Biochemist: The target is ESAT-6, a type VII secretion system protein from Streptomycetaceae: MADQGVTAKTSMLKRSFAEFFELRDMVDKISLEAKHINDMNLTVGGNDEIGKQYHKQVDEGTKNLTDLLRTIHATMLSVGENGEVLAATLDNANDQAGDIAKF

The starting design is a 93-residue minibinder: QSVAARIFFIMEFAAAIKRLYKLLKEYIVAAFLKLEKEVPPEDPKARTAIAIMKEILVKRLKKAQDELEDSMIELLEDIIEEEEKEKEKKKKR

Computed backbone of the complex, before any changes:
Amino acid sequence: MADQGVTAKTSMLKRSFAEFFELRDMVDKISLEAKHINDMNLTVGGNDEIGKQYHKQVDEGTKNLTDLLRTIHATMLSVGENGEVLAATLDNANDQAGDIAKF
Amino acid sequence: QSVAARIFFIMEFAAAIKRLYKLLKEYIVAAFLKLEKEVPPEDPKARTAIAIMKEILVKRLKKAQDELEDSMIELLEDIIEEEEKEKEKKKKR
Repeated sequence: MADQGVTAKTSMLKRSFAEFFELRDMVDKISLEAKHINDMNLTVGGNDEIGKQYHKQVDEGTKNLTDLLRTIHATMLSVGENGEVLAATLDNANDQAGDIAKF
Repeated sequence: QSVAARIFFIMEFAAAIKRLYKLLKEYIVAAFLKLEKEVPPEDPKARTAIAIMKEILVKRLKKAQDELEDSMIELLEDIIEEEEKEKEKKKKR
């Protein structure tokens, strides 16, 4: 009896986190769009100091988007699969954020 | 490359990336709201942990967007400054 209620709650949590896997696909598409824009700008932005800085910012922006979404998906998968891992994963995210409520 | 073309490409990239950050934020918030609805109300620690994770991720996303926008503004200012210098050089000839 209790096993079916726990299994249903776990399945609902897993389904909610499966939507984060679709975010990974969306992140890949977003990163490809930014890369295509960057590729065009490499041919037009110039090769002087301003052009190099522009190309660096585009590269860093694309990488930051991808890394952030990978972190989100990894965090949500851990919560959905292992509730006890949540505390450890949250501690890592809190260390990076610095000033969000102390735990 | 002309000054106008550089400004145009920088502004187009900034606008495209801003739209991507907005879309990502909307997906993150929607997914966390759905997760919050599925947590039992008698478990306030889990609900609080989920809300804090949402705040941390949204804050990191906004910080990354703000840093990119600041960098693009600096690039635009540098381009305008270089054009002013080139104009002054030509006047003094």

Structural biologist: The effect of each substitution is inferred from predictions, so structures and outcomes alike are computed rather than measured.

Biochemist: With the starting design as the reference, does K34R, in the binder's first helix, improve predicted binding?

Structural biologist: The reference has no reliable placement on the target, so K34's partners are unknown. No, it's roughly neutral. The mutant is equally unsettled, and the reference stays.

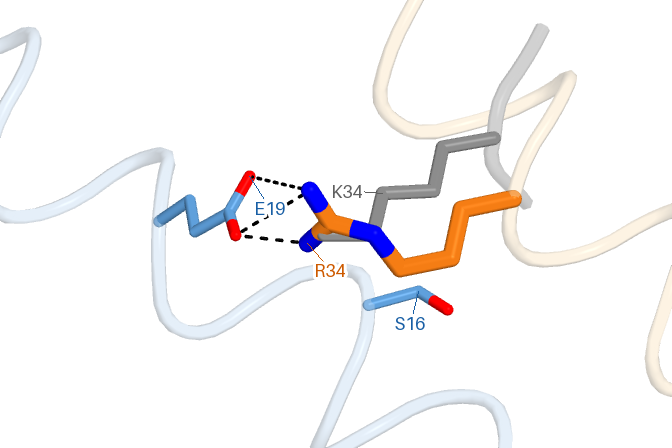
K34R near target S16 and E19, with the old side chain gray, the new one orange and target residues blue. Only one of the repeated predictions is pictured each time, with dashes for its possible hydrogen bonds; the description keeps to bonds found in a majority of the models.

Biochemist: Say we put R6N into the same helix. Predicted gain, loss, or no real change?

Structural biologist: Loss. Neither version docks convincingly, so contacts cannot explain it.

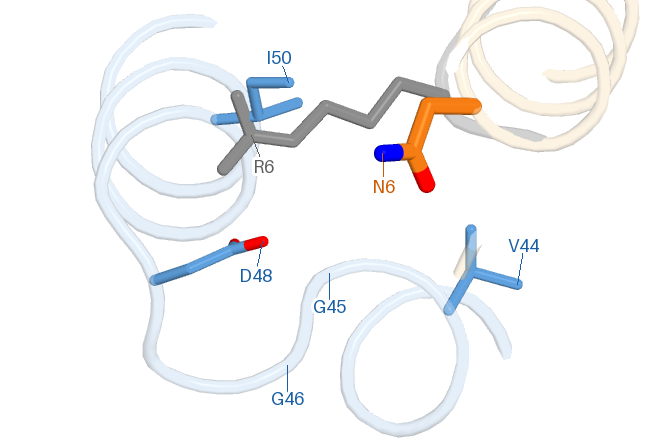
R6N near target V44, G45, G46, D48 and I50.

Biochemist: Is a mutant with I10L and F32Y in the first helix and E55R in the second expected to outperform the reference?

Structural biologist: No, it underperforms. There is still no dependable interface, and no substitution can be singled out.

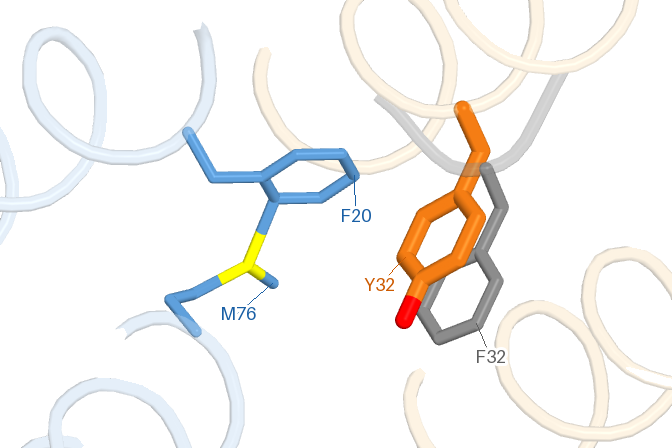
F32Y near target F20 and M76.

Biochemist: Compared with the reference, does F13M, in the first helix, have improved predicted binding?

Structural biologist: No, it declines. The placement remains uncertain, leaving the cause open.

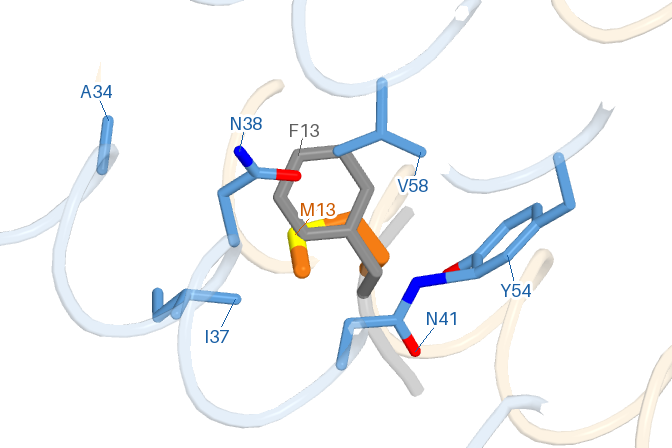
F13M near target I37, N41, Y54 and V58.

Biochemist: Is F13Y, at the same position, predicted to be the better binder?

Structural biologist: Yes, predicted better, and it becomes the reference. A definite interface appears, with binder Y13 against target I37, N41 and V58. It hydrogen-bonds to the backbone of target V58 and T62 and to the T62 side chain. Tyrosine's hydroxyl, absent from both phenylalanine and methionine, probably anchors the ring between these target helices.

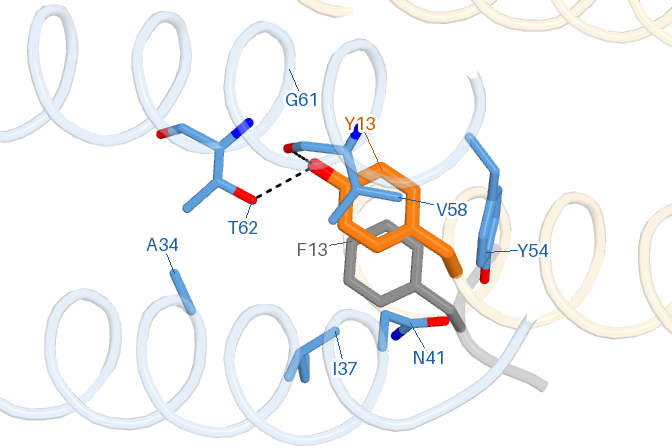
F13Y among target I37, N41, V58 and T62.

Biochemist: In the first helix, binder R6 now forms a salt bridge with target D48, hydrogen-bonds to the G45 backbone and touches I50. Binder F9 meets target V44 and Y54, while binder E38 touches target M12 and hydrogen-bonds to S16. Is predicted binding gained or reduced with R6H, F9E and E38L?

Structural biologist: Reduced, and the placement becomes unreliable. Losing polar bonds or putting a charge against nonpolar surface could each contribute.

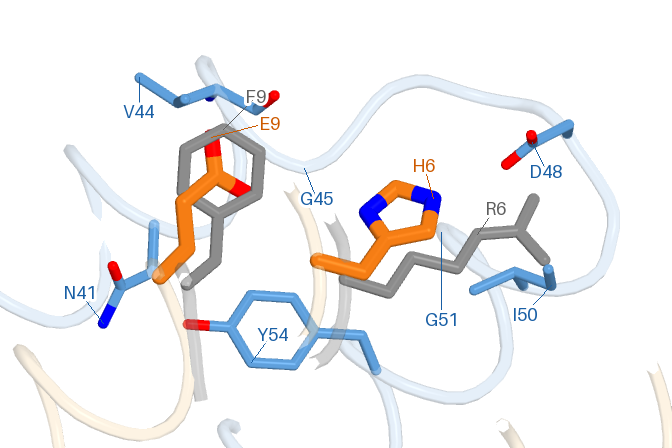
R6H and F9E near target V44, G45, D48, I50 and Y54.

Biochemist: Binder L24, in the first helix, contacts target I30, L69 and I72. Binder L61, in the second, contacts target L68 and I72. Do L24W and L61V together improve predicted binding?

Structural biologist: No, they make it worse, and no clear binding mode remains. Tryptophan may crowd this hydrophobic patch, or valine may fall short of it.

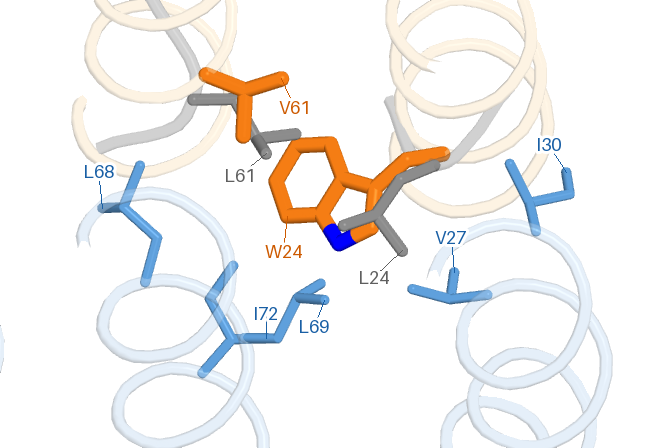
L24W and L61V near target I30, L68, L69 and I72.

Biochemist: Binder Y21, in the first helix, rests on target L65 and L68. Say we introduce Y21W. Predicted gain, loss, or no real change?

Structural biologist: Loss. The docking turns uncertain, perhaps because the larger ring fits poorly beside those leucines.

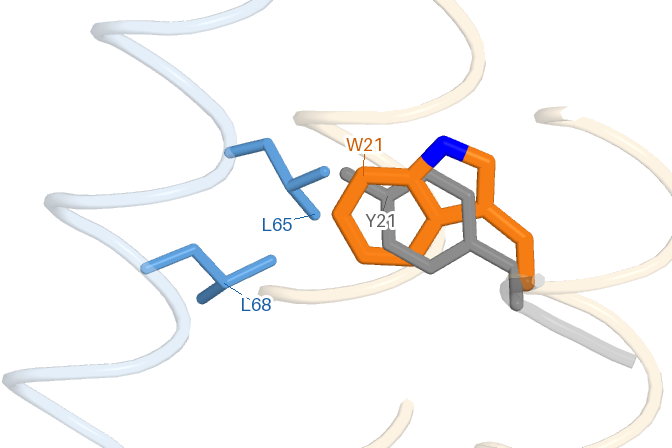
Y21W beside target L65 and L68.

Biochemist: Back to binder R6, with its contacts to target G45, D48 and I50. Is R6Y expected to outperform the reference?

Structural biologist: Yes, by a wide margin, and it is carried forward. Binder Y6 lies against target G45, I50, G51 and Y54, hydrogen-bonding to D48 and the backbone of G46 and G51. Glycines leave backbone accessible, so a flat ring with a hydroxyl plausibly fits better than flexible arginine or short asparagine. Elsewhere, binder L20 picks up target I37, and binder E82 leaves target I50.

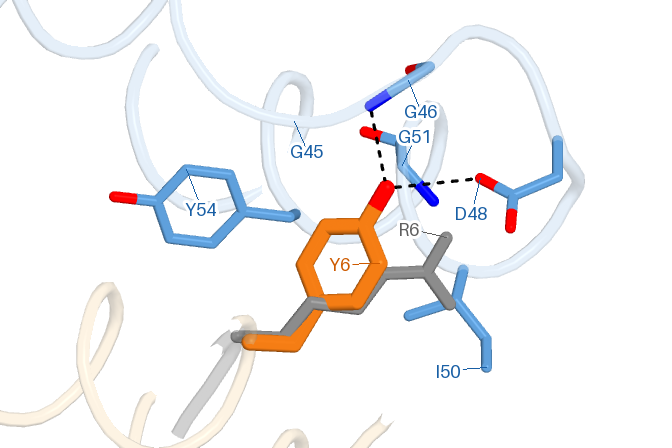
R6Y among target G45, G46, D48, I50, G51 and Y54.

Biochemist: Binder Y27, in the first helix, touches target M26 and I30. Binder K45 and I50, in the second, have no consistent partners. Compared with the reference, do Y27R, K45E and I50Y improve predicted binding?

Structural biologist: Yes, it improves, and all three are kept. Binder R27 lies along target L23 and M26, binder Y50 reaches target F17 and V79, and binder E45 stays unengaged. Target I72 trades binder L24 for L61, and binder L20 loses target I37. The added aromatic packing may help, but its contribution isn't isolated.

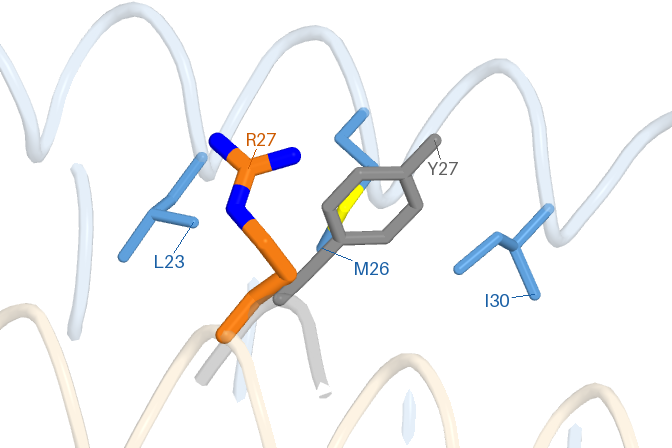
Y27R near target L23, M26 and I30.

Biochemist: Binder Y6 holds the target's glycine-rich loop, and binder F9 meets target V44 and Y54. Binder D78, in the second helix, grazes target Q53. Is a mutant with Y6F, F9M and D78Y predicted to be the better binder?

Structural biologist: No, predicted worse. Binder M9 keeps its predecessor's partners and adds target G45, binder Y78 meets target I50 and Q53, and binder E82 regains target I50. Binder F6 preserves the packing but loses the hydrogen bonds. That suggests the hydroxyl matters, though the other substitutions could share responsibility.

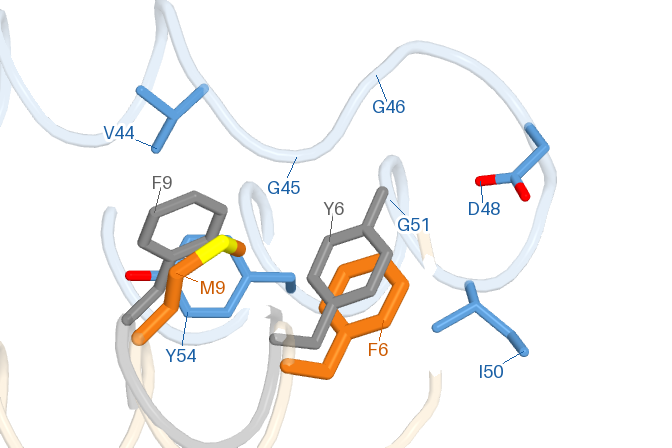
Y6F and F9M near target V44, G45, G46, D48, G51 and Y54.

Biochemist: Binder Y21 touches target L65. In the second helix, binder R60 touches target L68, and the binder's own L68 grazes target G61. Is predicted binding gained or reduced with Y21R, R60W and L68I?

Structural biologist: Greatly reduced, with no trustworthy placement left. A charge beside target L65 or extra bulk at binder position 60 might be responsible.

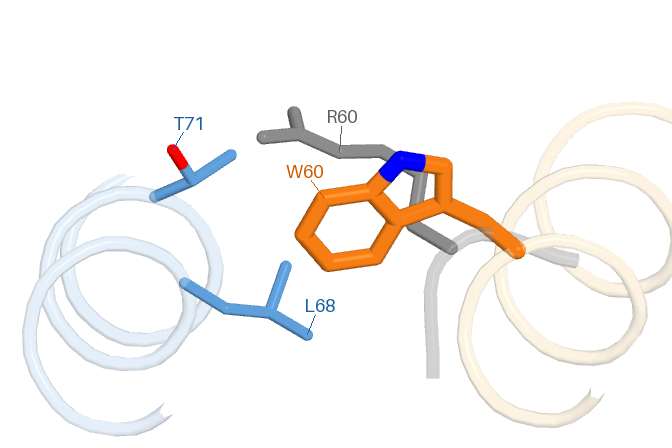
R60W near target L68 and T71, with the mutant laid onto the reference's pose.

Biochemist: Binder I79, in the second helix, sits against target I50. Does I79V improve predicted binding?

Structural biologist: No, it's roughly neutral. Valine keeps that contact, so the extra carbon seems dispensable. The reference retains isoleucine.

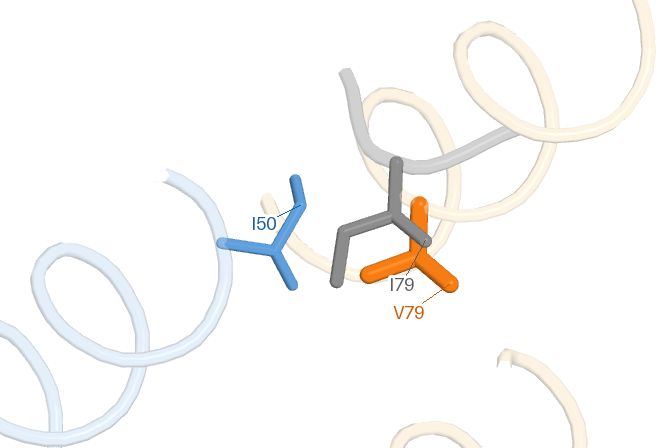
I79V beside target I50.

Biochemist: Binder A31, in the first helix, nestles against target F20 and L23, while binder Y21 and R60 meet target L65 and L68, respectively. Say we combine Y21I, A31V and R60F. Predicted gain, loss, or no real change?

Structural biologist: A large loss. Binder I21 and F60 keep those partners, but binder V31 only brushes target E19. Contacts shift along the helix: binder L24, for example, exchanges target L69 for V27, and binder L20 loses target L65. Branched valine may push the helices out of alignment, though it isn't tested alone.

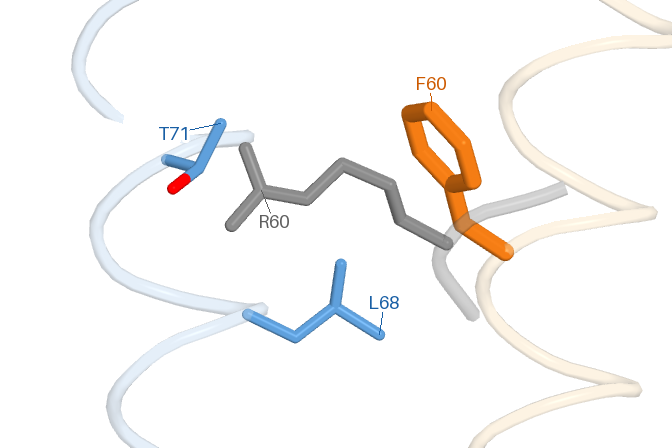
R60F near target L68 and T71.

Biochemist: Binder A31 still meets target F20 and L23, and binder V39, in the loop after the first helix, has no stable partner. Is a mutant with A31G and V39L expected to outperform the reference?

Structural biologist: Yes, it outperforms and becomes the reference. Binder G31 only skims those partners, while binder L39 reaches target L13 and F17. Binder E38 gains packing against target S16, and binder E82 against target I50. Leucine's reach probably extends the hydrophobic interface, and glycine may make room, but their effects can't be separated.

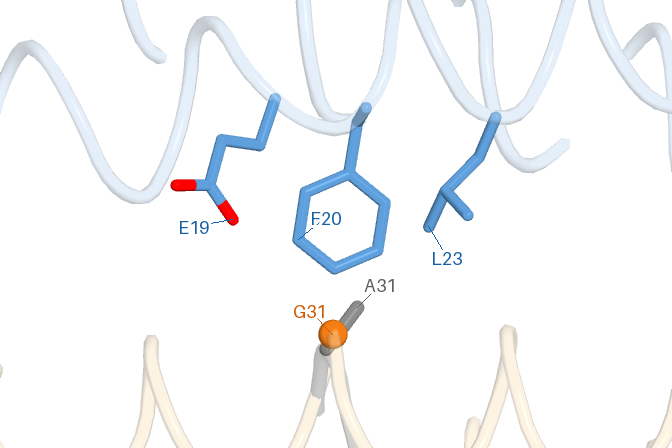
A31G near target E19, F20 and L23.

Biochemist: Binder I10 touches target Y54, binder K34 forms a salt bridge with target E19, and binder A49, in the second helix, makes no lasting contact. Compared with the reference, do I10A, K34R and A49K improve predicted binding?

Structural biologist: No, it's on a par, so the reference stands. Binder A10 still touches target Y54, and binder R34 keeps the salt bridge. Binder K49 grazes target N82, and binder L35 adds target S16. The preserved interactions probably explain the tie.

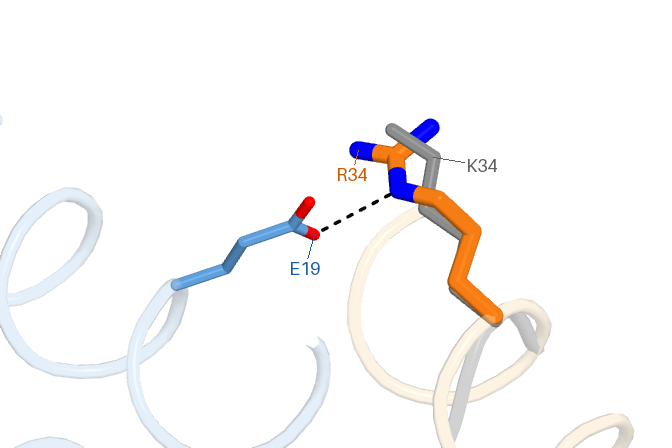
K34R beside target E19.

Biochemist: Which design comes out best overall?

Structural biologist: The one carrying R6Y, F13Y, Y27R, A31G, V39L, K45E and I50Y, predicted to bind far better than the start: QSVAAYIFFIMEYAAAIKRLYKLLKERIVAGFLKLEKELPPEDPEARTAYAIMKEILVKRLKKAQDELEDSMIELLEDIIEEEEKEKEKKKKR

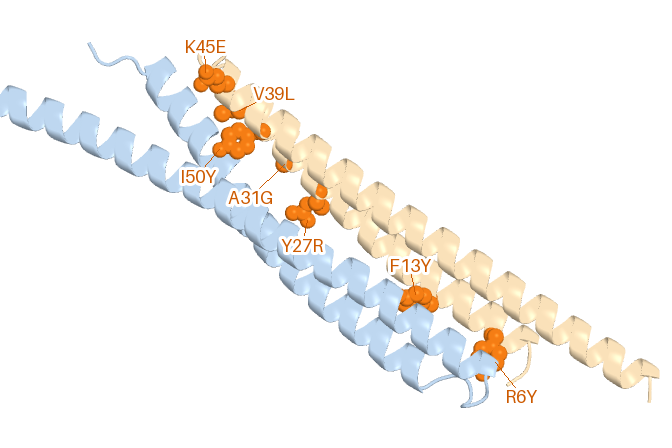
The final complex, with the target pale blue, the binder pale orange and side chains that differ from the start as orange spheres.

Biochemist: What does this target want from a binder?

Structural biologist: The predictions most clearly favor tyrosines at binder positions 6 and 13, each supported by a single substitution. Both combine ring packing with hydrogen bonds to target backbone, the first around the glycine-rich loop and the second at V58 and T62.

Hydrophobic binder residues I17, L20, Y21, L24 and L61 cover the target's nonpolar stripe of I30, I37, L65, L68, L69 and I72. With evidence only from combined substitutions, the predictions also favor a tiny residue at binder position 31, arginine at 27, and leucine at 39 and tyrosine at 50 around target F17. Either lysine or arginine at binder position 34 pairs with target E19, and position 79 tolerates valine.

They disfavor asparagine at binder position 6, methionine at 13 and tryptophan at 21. Less certainly, they argue against removing the hydroxyl at 6, placing a charge at 9 or 21, and adding bulk at 24, 31 or 60.